User: What makes a nanobody better against this target, a DUF433 domain-containing protein, and what is its site like?

Target, possibly a single domain: MARRSCYAEAVEETMTDQSLLERITAQAEIMDGKPVVRGTRLTVPFLLGLLAHGATVDEILEEYEGLTREDIQACLLFASRSLEQTSFLPSVREAI

Starting nanobody: QVQLQESGGGLVQAGGSLRLSCAASGSTSRILTMGWYRQAPGKLRELVAAIPRGGSPIYADSVKGRFTISRDNAKNTVYLQMNSLKAEDTAVYYCNAVVPENGELTHYWGQGTQVTVSS

Co-folded model of the target and the binder:
């Protein structure tokens, strides 16, 4: 039986997450510090909005030269992590 | 830019039917979601139905089972079939389109069409 699978999975997810999140940057001189895909002026909210309104990943990649599928994945992960940090979400600690 | 023109509104008796149409013109190739909103006097504008490009329709609970949204992408037209109309459906109905422009999602609105349901 493979005993290392849980440990190895946790390490791989952490390193994968770091690699994806490095594709997202926020600099004051670019889109007023909004999170963008590195090297572009395309904001995370804008790209996720395209998906929400029915654009496919392939259509987005054709329209915005230089974007990759990993950039879209990075937008999704960034938004997921941002929701974990919001004060609007009740936590398990507050449920006591 | 996108222009929206609604048609098909009017006066109808309760229990009746109407079909609204909204034709989009201008820069229509980038339209994503199209939909219908309504506003009765003294109330906020509310979603009635929406249909994302390539996605499933979304309906307000108050119209489910009575209204059907559909879209003809070749004609850039969205339709609202309204059956079993009730007095509370009386409102101005507005067409809406969502368009990516300049790195943002822009909402375009029609002028509205009056639907009046009499008893």
């Amino acid at each position: 039986m493979a005993r290392r699978s849980c440990y190895a999975e946790a390490v791989e997810e952490t390193m994968t997450d770091q690699s994806l999140l490095e594709r997202i940057t926020a600099q004051a001189e670019i889109m007023d510090g909004k999170p963008v895909v590195r090297g572009t002026r395309l904001t995370v909210p804008f790209l996720l909005g395209l998906l929400a309104h029915g654009a496919t990943v392939d259509e987005i990649l054709e329209e915005y030269e230089g974007l990759t599928r990993e950039d879209i994945q990075a937008c999704l992960l960034f938004a997921s992590r941002s929701l974990e940090q919001t004060s609007f979400l009740p936590s398990v600690r507050e449920a006591i | 830019q996108v222009q929206l023109q609604e048609s098909g509104g009017g006066l109808v008796q309760a229990g009746g039917s109407l079909r609204l149409s909204c034709a989009a013109s201008g820069s229509t190739s980038r339209i994503l979601t199209m939909g219908w909103y309504r506003q009765a006097p003294g109330k906020l504008r509310e979603l009635v139905a929406a249909i994302p490009r390539g996605g499933s329709p979304i309906y307000a609970d108050s119209v489910k089972g009575r209204f059907t949204i559909s879209r003809d992408n070749a004609k850039n037209t969205v339709y609202l079939q309204m059956n079993s109309l009730k007095a509370e459906d009386t409102a101005v109905y507005y067409c809406n389109a969502v368009v990516p422009e300049n790195g943002e999602l822009t909402h375009y609105w029609g002028q509205g069409t009056q639907v009046t349901v009499s008893s």

Expert: The site is made of helices and neighbouring loops. It offers hydrophobic F46 and L50, the ring of H53, and acidic E59 and E63, and all three of the binder's CDR loops reach it. Numbering runs sequentially along each chain and follows no antibody scheme. Every structure and binding effect here is computed, and none is measured.

User: The first round changes the binder's R to F at position 30, L to Y at position 32 and G to D at position 103. What happens?

Expert: In CDR1, R30 forms a salt bridge with target E63, and L32 rests against target L50, H53 and A55. G103 in CDR3 grazes target F46. The variant is predicted to bind much more weakly, and it has no reliable bound arrangement. Losing the charge pair or crowding position 32 could be responsible, but the edits cannot be separated.

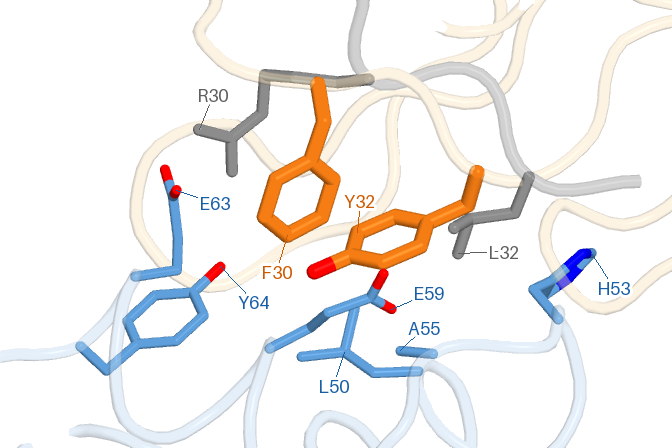
Binder edits L to Y at position 32 and R to F at position 30 near target L50, H53 and E63, with old side chains gray, new ones orange and target residues blue. In every panel, a dashed line is a polar contact in that particular model; the discussion ignores those that don't recur across predictions.

User: What about T to Y at position 33?

Expert: T33 in CDR1 lies against target H53 and hydrogen bonds to it. The predicted effect is strongly negative. The binder cannot be placed with confidence, perhaps because tyrosine is too long to reproduce threonine's close contact.

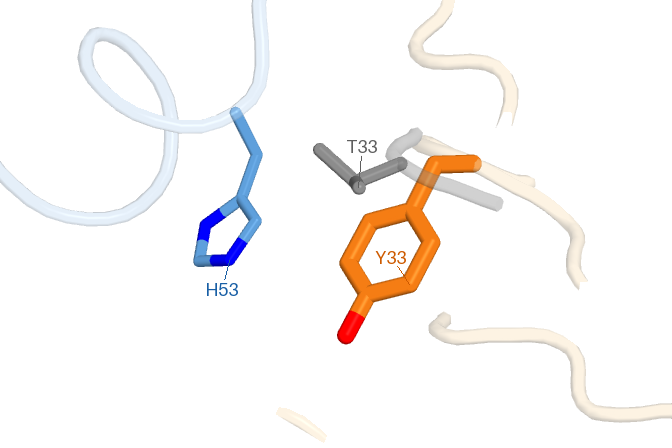
T to Y at binder position 33, beside target H53.

User: And G to N at position 54?

Expert: The binder's G54, in CDR2, has no lasting contact with the target. This variant is predicted to bind more tightly and becomes the running best. N54 hydrogen bonds to target E59 and to the backbone of target G54, so its amide probably helps by reaching polar groups that glycine cannot.

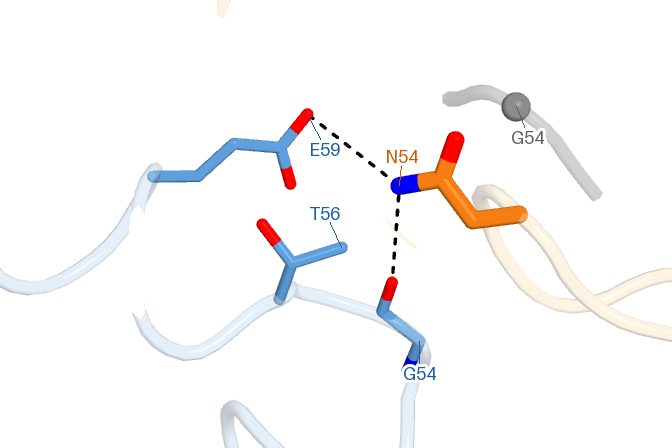
G to N at binder position 54, with target G54, T56 and E59.

User: With N54 carried forward, how does L to W at position 105 fare?

Expert: L105 in CDR3 sits against target F46 and G49. The predicted effect is negative, so leucine stays. Tryptophan keeps those partners and adds target L50 and H53, so the contacts alone do not explain the result. Its large double ring may fit awkwardly.

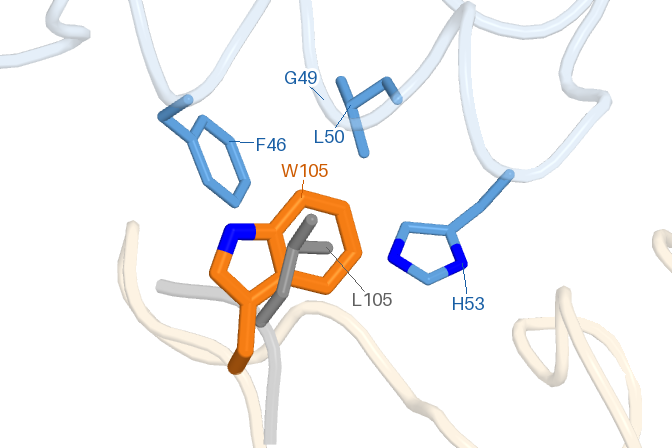
L to W at binder position 105, with target F46, G49, L50 and H53.

User: What comes of R to Y at position 53, N to F at position 54 and E to R at position 104?

Expert: R53 in CDR2 has a backbone-to-backbone hydrogen bond with target H53, leans on target G54 and forms a salt bridge with target E59. N54 bonds to target G54 and E59, while E104 in CDR3 brushes target F46. The combination is predicted to bind far more weakly than the running best. No dependable complex emerges. Replacing both partners of target E59 with aromatic rings is a plausible cause, though the charge reversal may contribute.

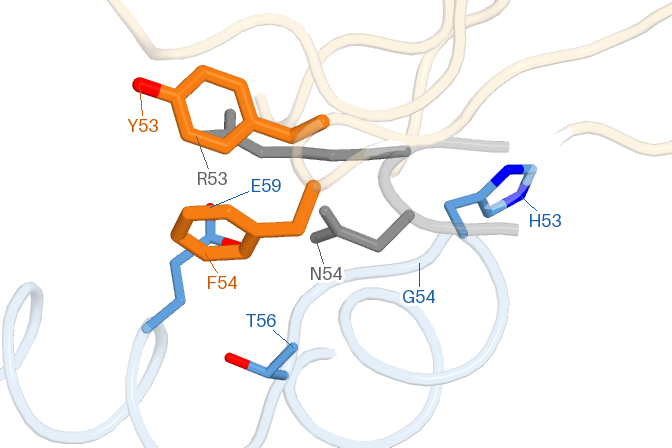
Binder edits N to F at position 54 and R to Y at position 53, near target H53, G54 and E59.

User: How about L to Q at position 32?

Expert: In the running best, L32 contacts target L50 and H53. The edit has a large negative predicted effect. Q32 only skims target H53 and A55, and binder R53 no longer rests on target G54. A polar amide seems poorly suited to this largely nonpolar spot.

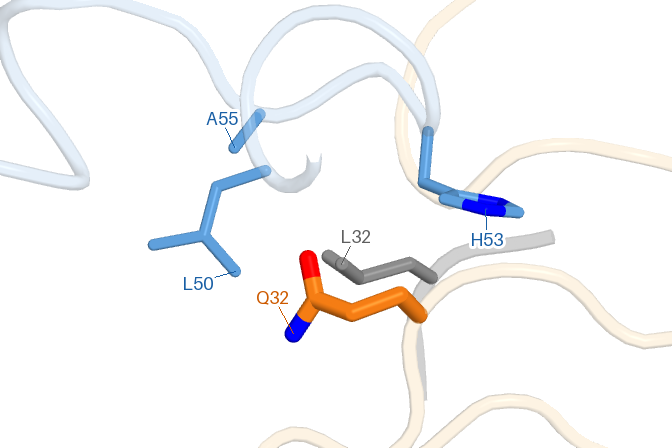
L to Q at binder position 32, with target L50, H53 and A55.

User: What does L to S at position 105 do?

Expert: It replaces the leucine lying against target F46 and G49. The variant is predicted to bind much more weakly, and its placement is uncertain. Serine is probably too small and polar to cover this hydrophobic helix face.

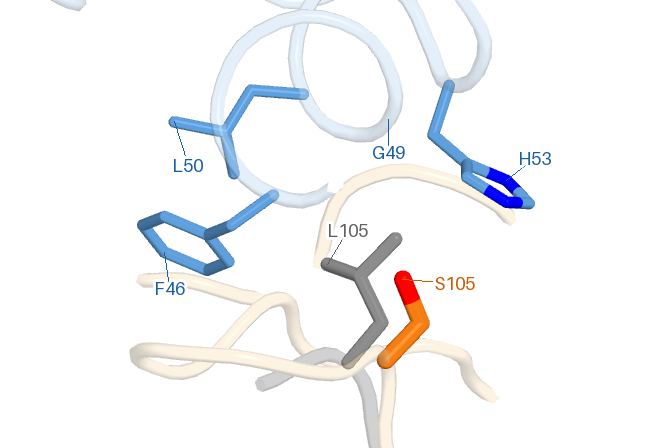
L to S at binder position 105, overlaid on the earlier design's pose, with target F46, G49, L50 and H53.

User: Suppose a round combines R to H at position 30, T to L at position 33 and R to A at position 53.

Expert: R30 pairs with target E63, T33 hydrogen bonds to target H53, and R53 engages target H53, G54 and E59. Together the edits have a strongly negative predicted effect, with no trustworthy binding geometry. The new side chains are unlikely to preserve the salt bridges or threonine's hydrogen bond, but no single loss can be blamed.

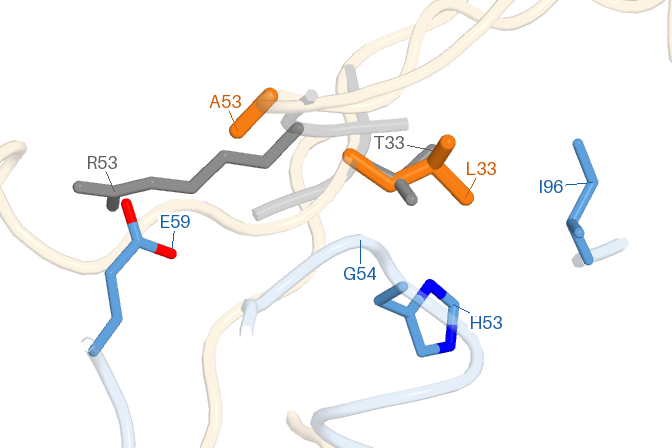
Binder edits R to A at position 53 and T to L at position 33, overlaid on the earlier design's pose, near target H53, G54 and E59.

User: And P to V at position 100?

Expert: P100 in CDR3 nestles against target F46 and L50. With valine, the nanobody is predicted to bind far more weakly, and no convincing complex forms. Since valine is also nonpolar, proline's ring shape or its restraint on the loop may be what matters.

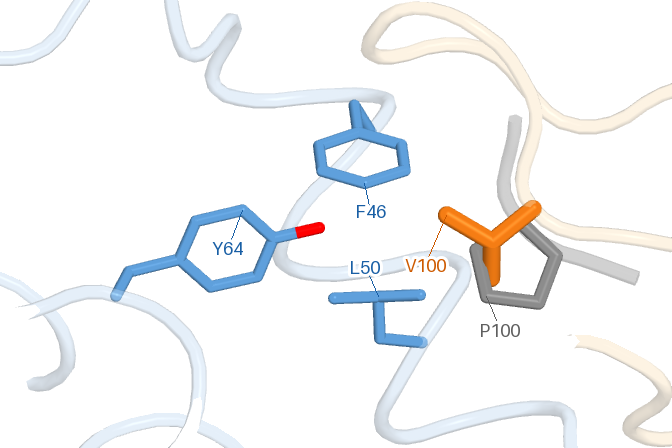
P to V at binder position 100, with target F46, L50 and Y64.

User: What if P to V at position 100 comes with R to Y at position 30 and I to V at position 58?

Expert: P100 touches target F46 and L50, R30 pairs with target E63, and I58 in CDR2 has no consistent target contact. The predicted effect is again strongly negative. V100 keeps target F46 but loses L50, Y30 merely grazes target A55, E59 and E63, and V58 stays out of contact. Binder N54 gains a backbone-to-backbone hydrogen bond with target G54, apparently too little to offset the lost packing and salt bridge.

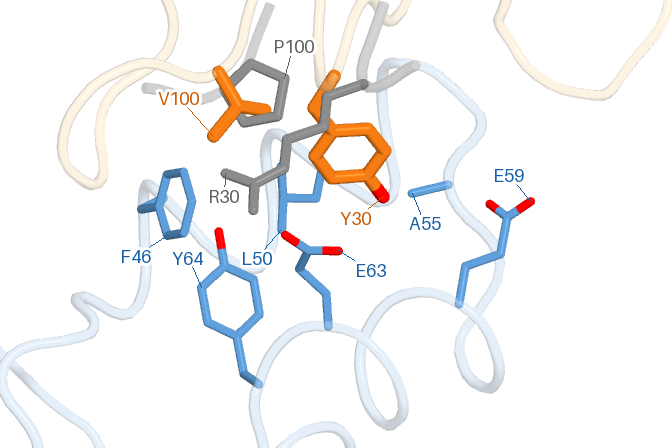
Binder edits P to V at position 100 and R to Y at position 30, near target F46, L50, E59 and E63.

User: How do L to F at position 32, N to Y at position 54 and G to A at position 103 turn out?

Expert: L32 lies against target L50 and H53, N54 bonds to target G54 and E59, and G103 lightly touches target F46. This design is predicted to bind much more weakly and has no well-defined position on the target. The rings may crowd the interface or cost the amide's hydrogen bonds, though the individual effects are unresolved.

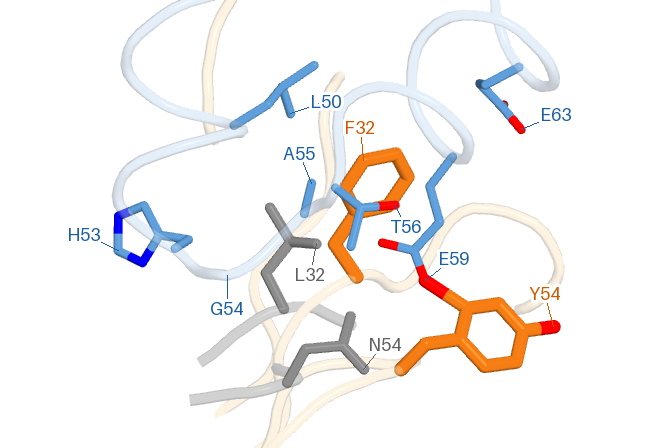
Binder edits L to F at position 32 and N to Y at position 54, near target L50, H53, G54 and E59.

User: What about P to Q at position 52?

Expert: P52 in CDR2 makes only glancing contact with target H53 and G54. The predicted effect is negative. Q52 hydrogen bonds to the backbone of target A52 and presses against target H53. However, binder R53 loses its backbone bond to target H53 and its packing against target G54, and binder N54 loses its bond to that glycine's backbone. Proline may hold the loop in shape for its neighbours.

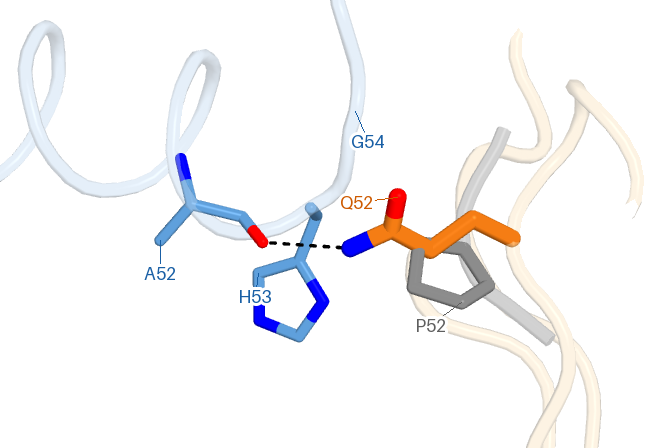
P to Q at binder position 52, with target A52, H53 and G54.

User: And L to F at position 105?

Expert: L105 still contacts target F46 and G49. The variant is predicted to bind more tightly, so F105 joins N54 in the running best. The ring covers target F46, G49, L50 and H53, and binder N54 gains a backbone-to-backbone bond with target G54. Tryptophan reaches the same residues with a negative predicted effect, which suggests that a single ring covers more than leucine while still fitting comfortably.

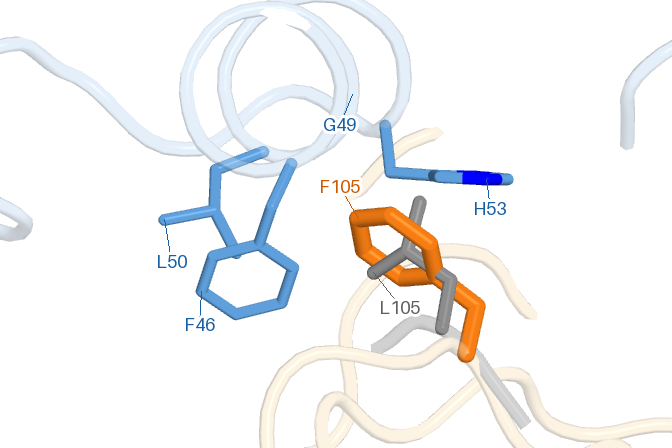
L to F at binder position 105, with target F46, G49, L50 and H53.

User: On that design, what does R to S at position 53 do?

Expert: R53 has its backbone bond to target H53, lies against target G54 and E59, and forms the salt bridge with E59. The serine variant is predicted to bind more weakly. S53 keeps the backbone bond and adds hydrogen bonds to the backbones of target H53 and G54. These probably fail to repay the lost side-chain contacts, and binder L32 also slips off target L50.

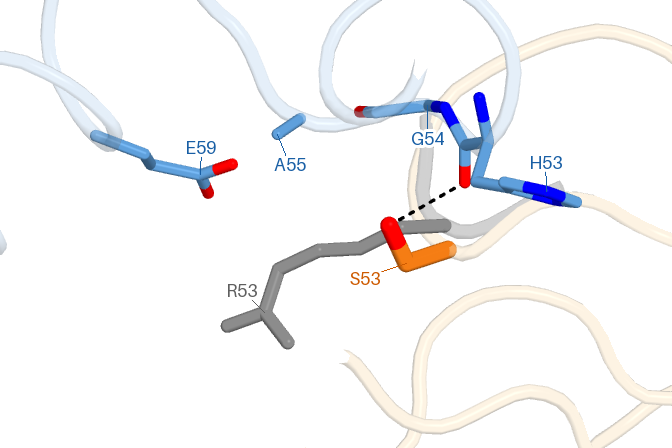
R to S at binder position 53, with target H53, G54, A55 and E59.

User: How does P to E at position 100 fare?

Expert: P100 rests on target F46 and L50. The predicted effect is large and negative, leaving no credible bound structure. Glutamate would bring charge to a hydrophobic patch and, like valine, remove proline's backbone restraint.

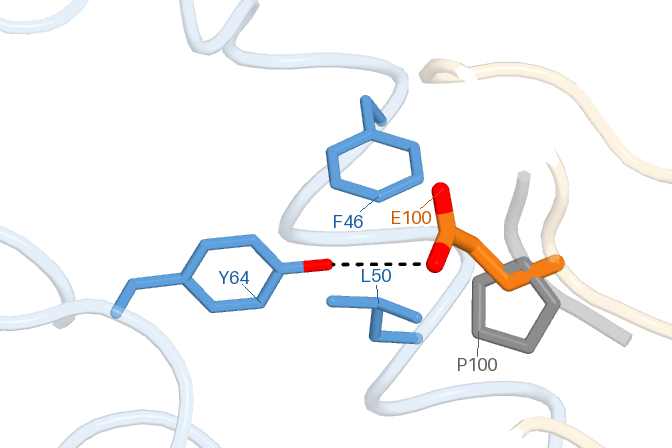
P to E at binder position 100, with target F46, L50 and Y64.

User: What happens with R to L at position 53, G to V at position 103 and E to D at position 104?

Expert: R53 contacts target H53, G54 and E59, while G103 and E104 only brush target F46. This variant is predicted to bind more tightly and becomes the running best. V103 now packs against target M31, L42, T43 and F46, and D104 still just grazes that phenylalanine. L53 keeps the backbone bond to target H53 and the packing against target G54, but gives up the salt bridge. Binder L32 loses contact with target L50, as does binder N54 with target T56. Valine's added hydrophobic contact may outweigh these losses, but no variant isolates it.

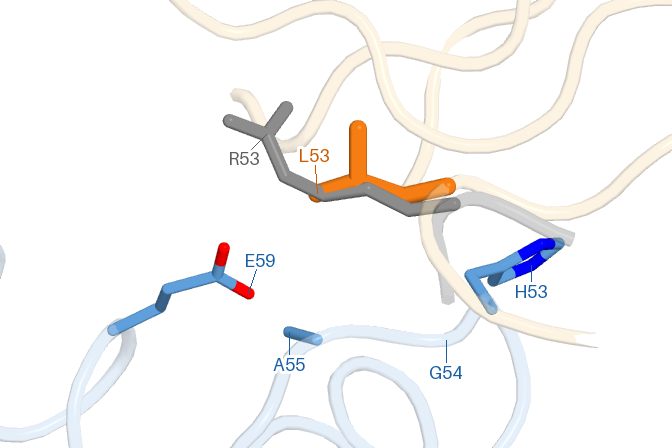
R to L at binder position 53, with target H53, G54, A55 and E59.

User: Which design is best overall?

Expert: That one, which carries L53, N54, V103, D104 and F105. It is predicted to bind much more tightly than the start, with moderate confidence in the modelled interface.

Final nanobody: QVQLQESGGGLVQAGGSLRLSCAASGSTSRILTMGWYRQAPGKLRELVAAIPLNGSPIYADSVKGRFTISRDNAKNTVYLQMNSLKAEDTAVYYCNAVVPENVDFTHYWGQGTQVTVSS

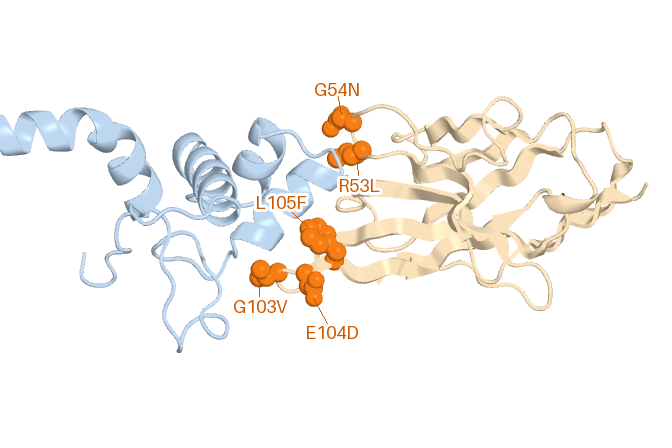
The whole final complex, with the target pale blue, the binder pale orange and side chains that differ from the start as orange spheres.

User: So what does this target want from a binder?

Expert: The predictions favor well-fitted nonpolar CDR3 residues around target F46 and L50: proline at binder position 100 and phenylalanine at 105. Valine at 103 extends that surface, although its support comes only from a combined edit.

Around target H53, they favor keeping binder L32, T33 and the unvaried V98. In CDR2 they favor P52, the backbone bond from position 53, and asparagine at 54 for hydrogen bonds to target G54 and E59. Binder position 53 seems to need packing more than charge, at least alongside V103 and D104. Binder R30 keeps its salt bridge with target E63, though it is never edited alone.

In the binder, the predictions disfavor replacing P52 or P100, glutamine at 32, tyrosine at 33, and serine or tryptophan at 105. Extra contacts appear to help only when the side chain fits and the surrounding loop keeps its hold on the target.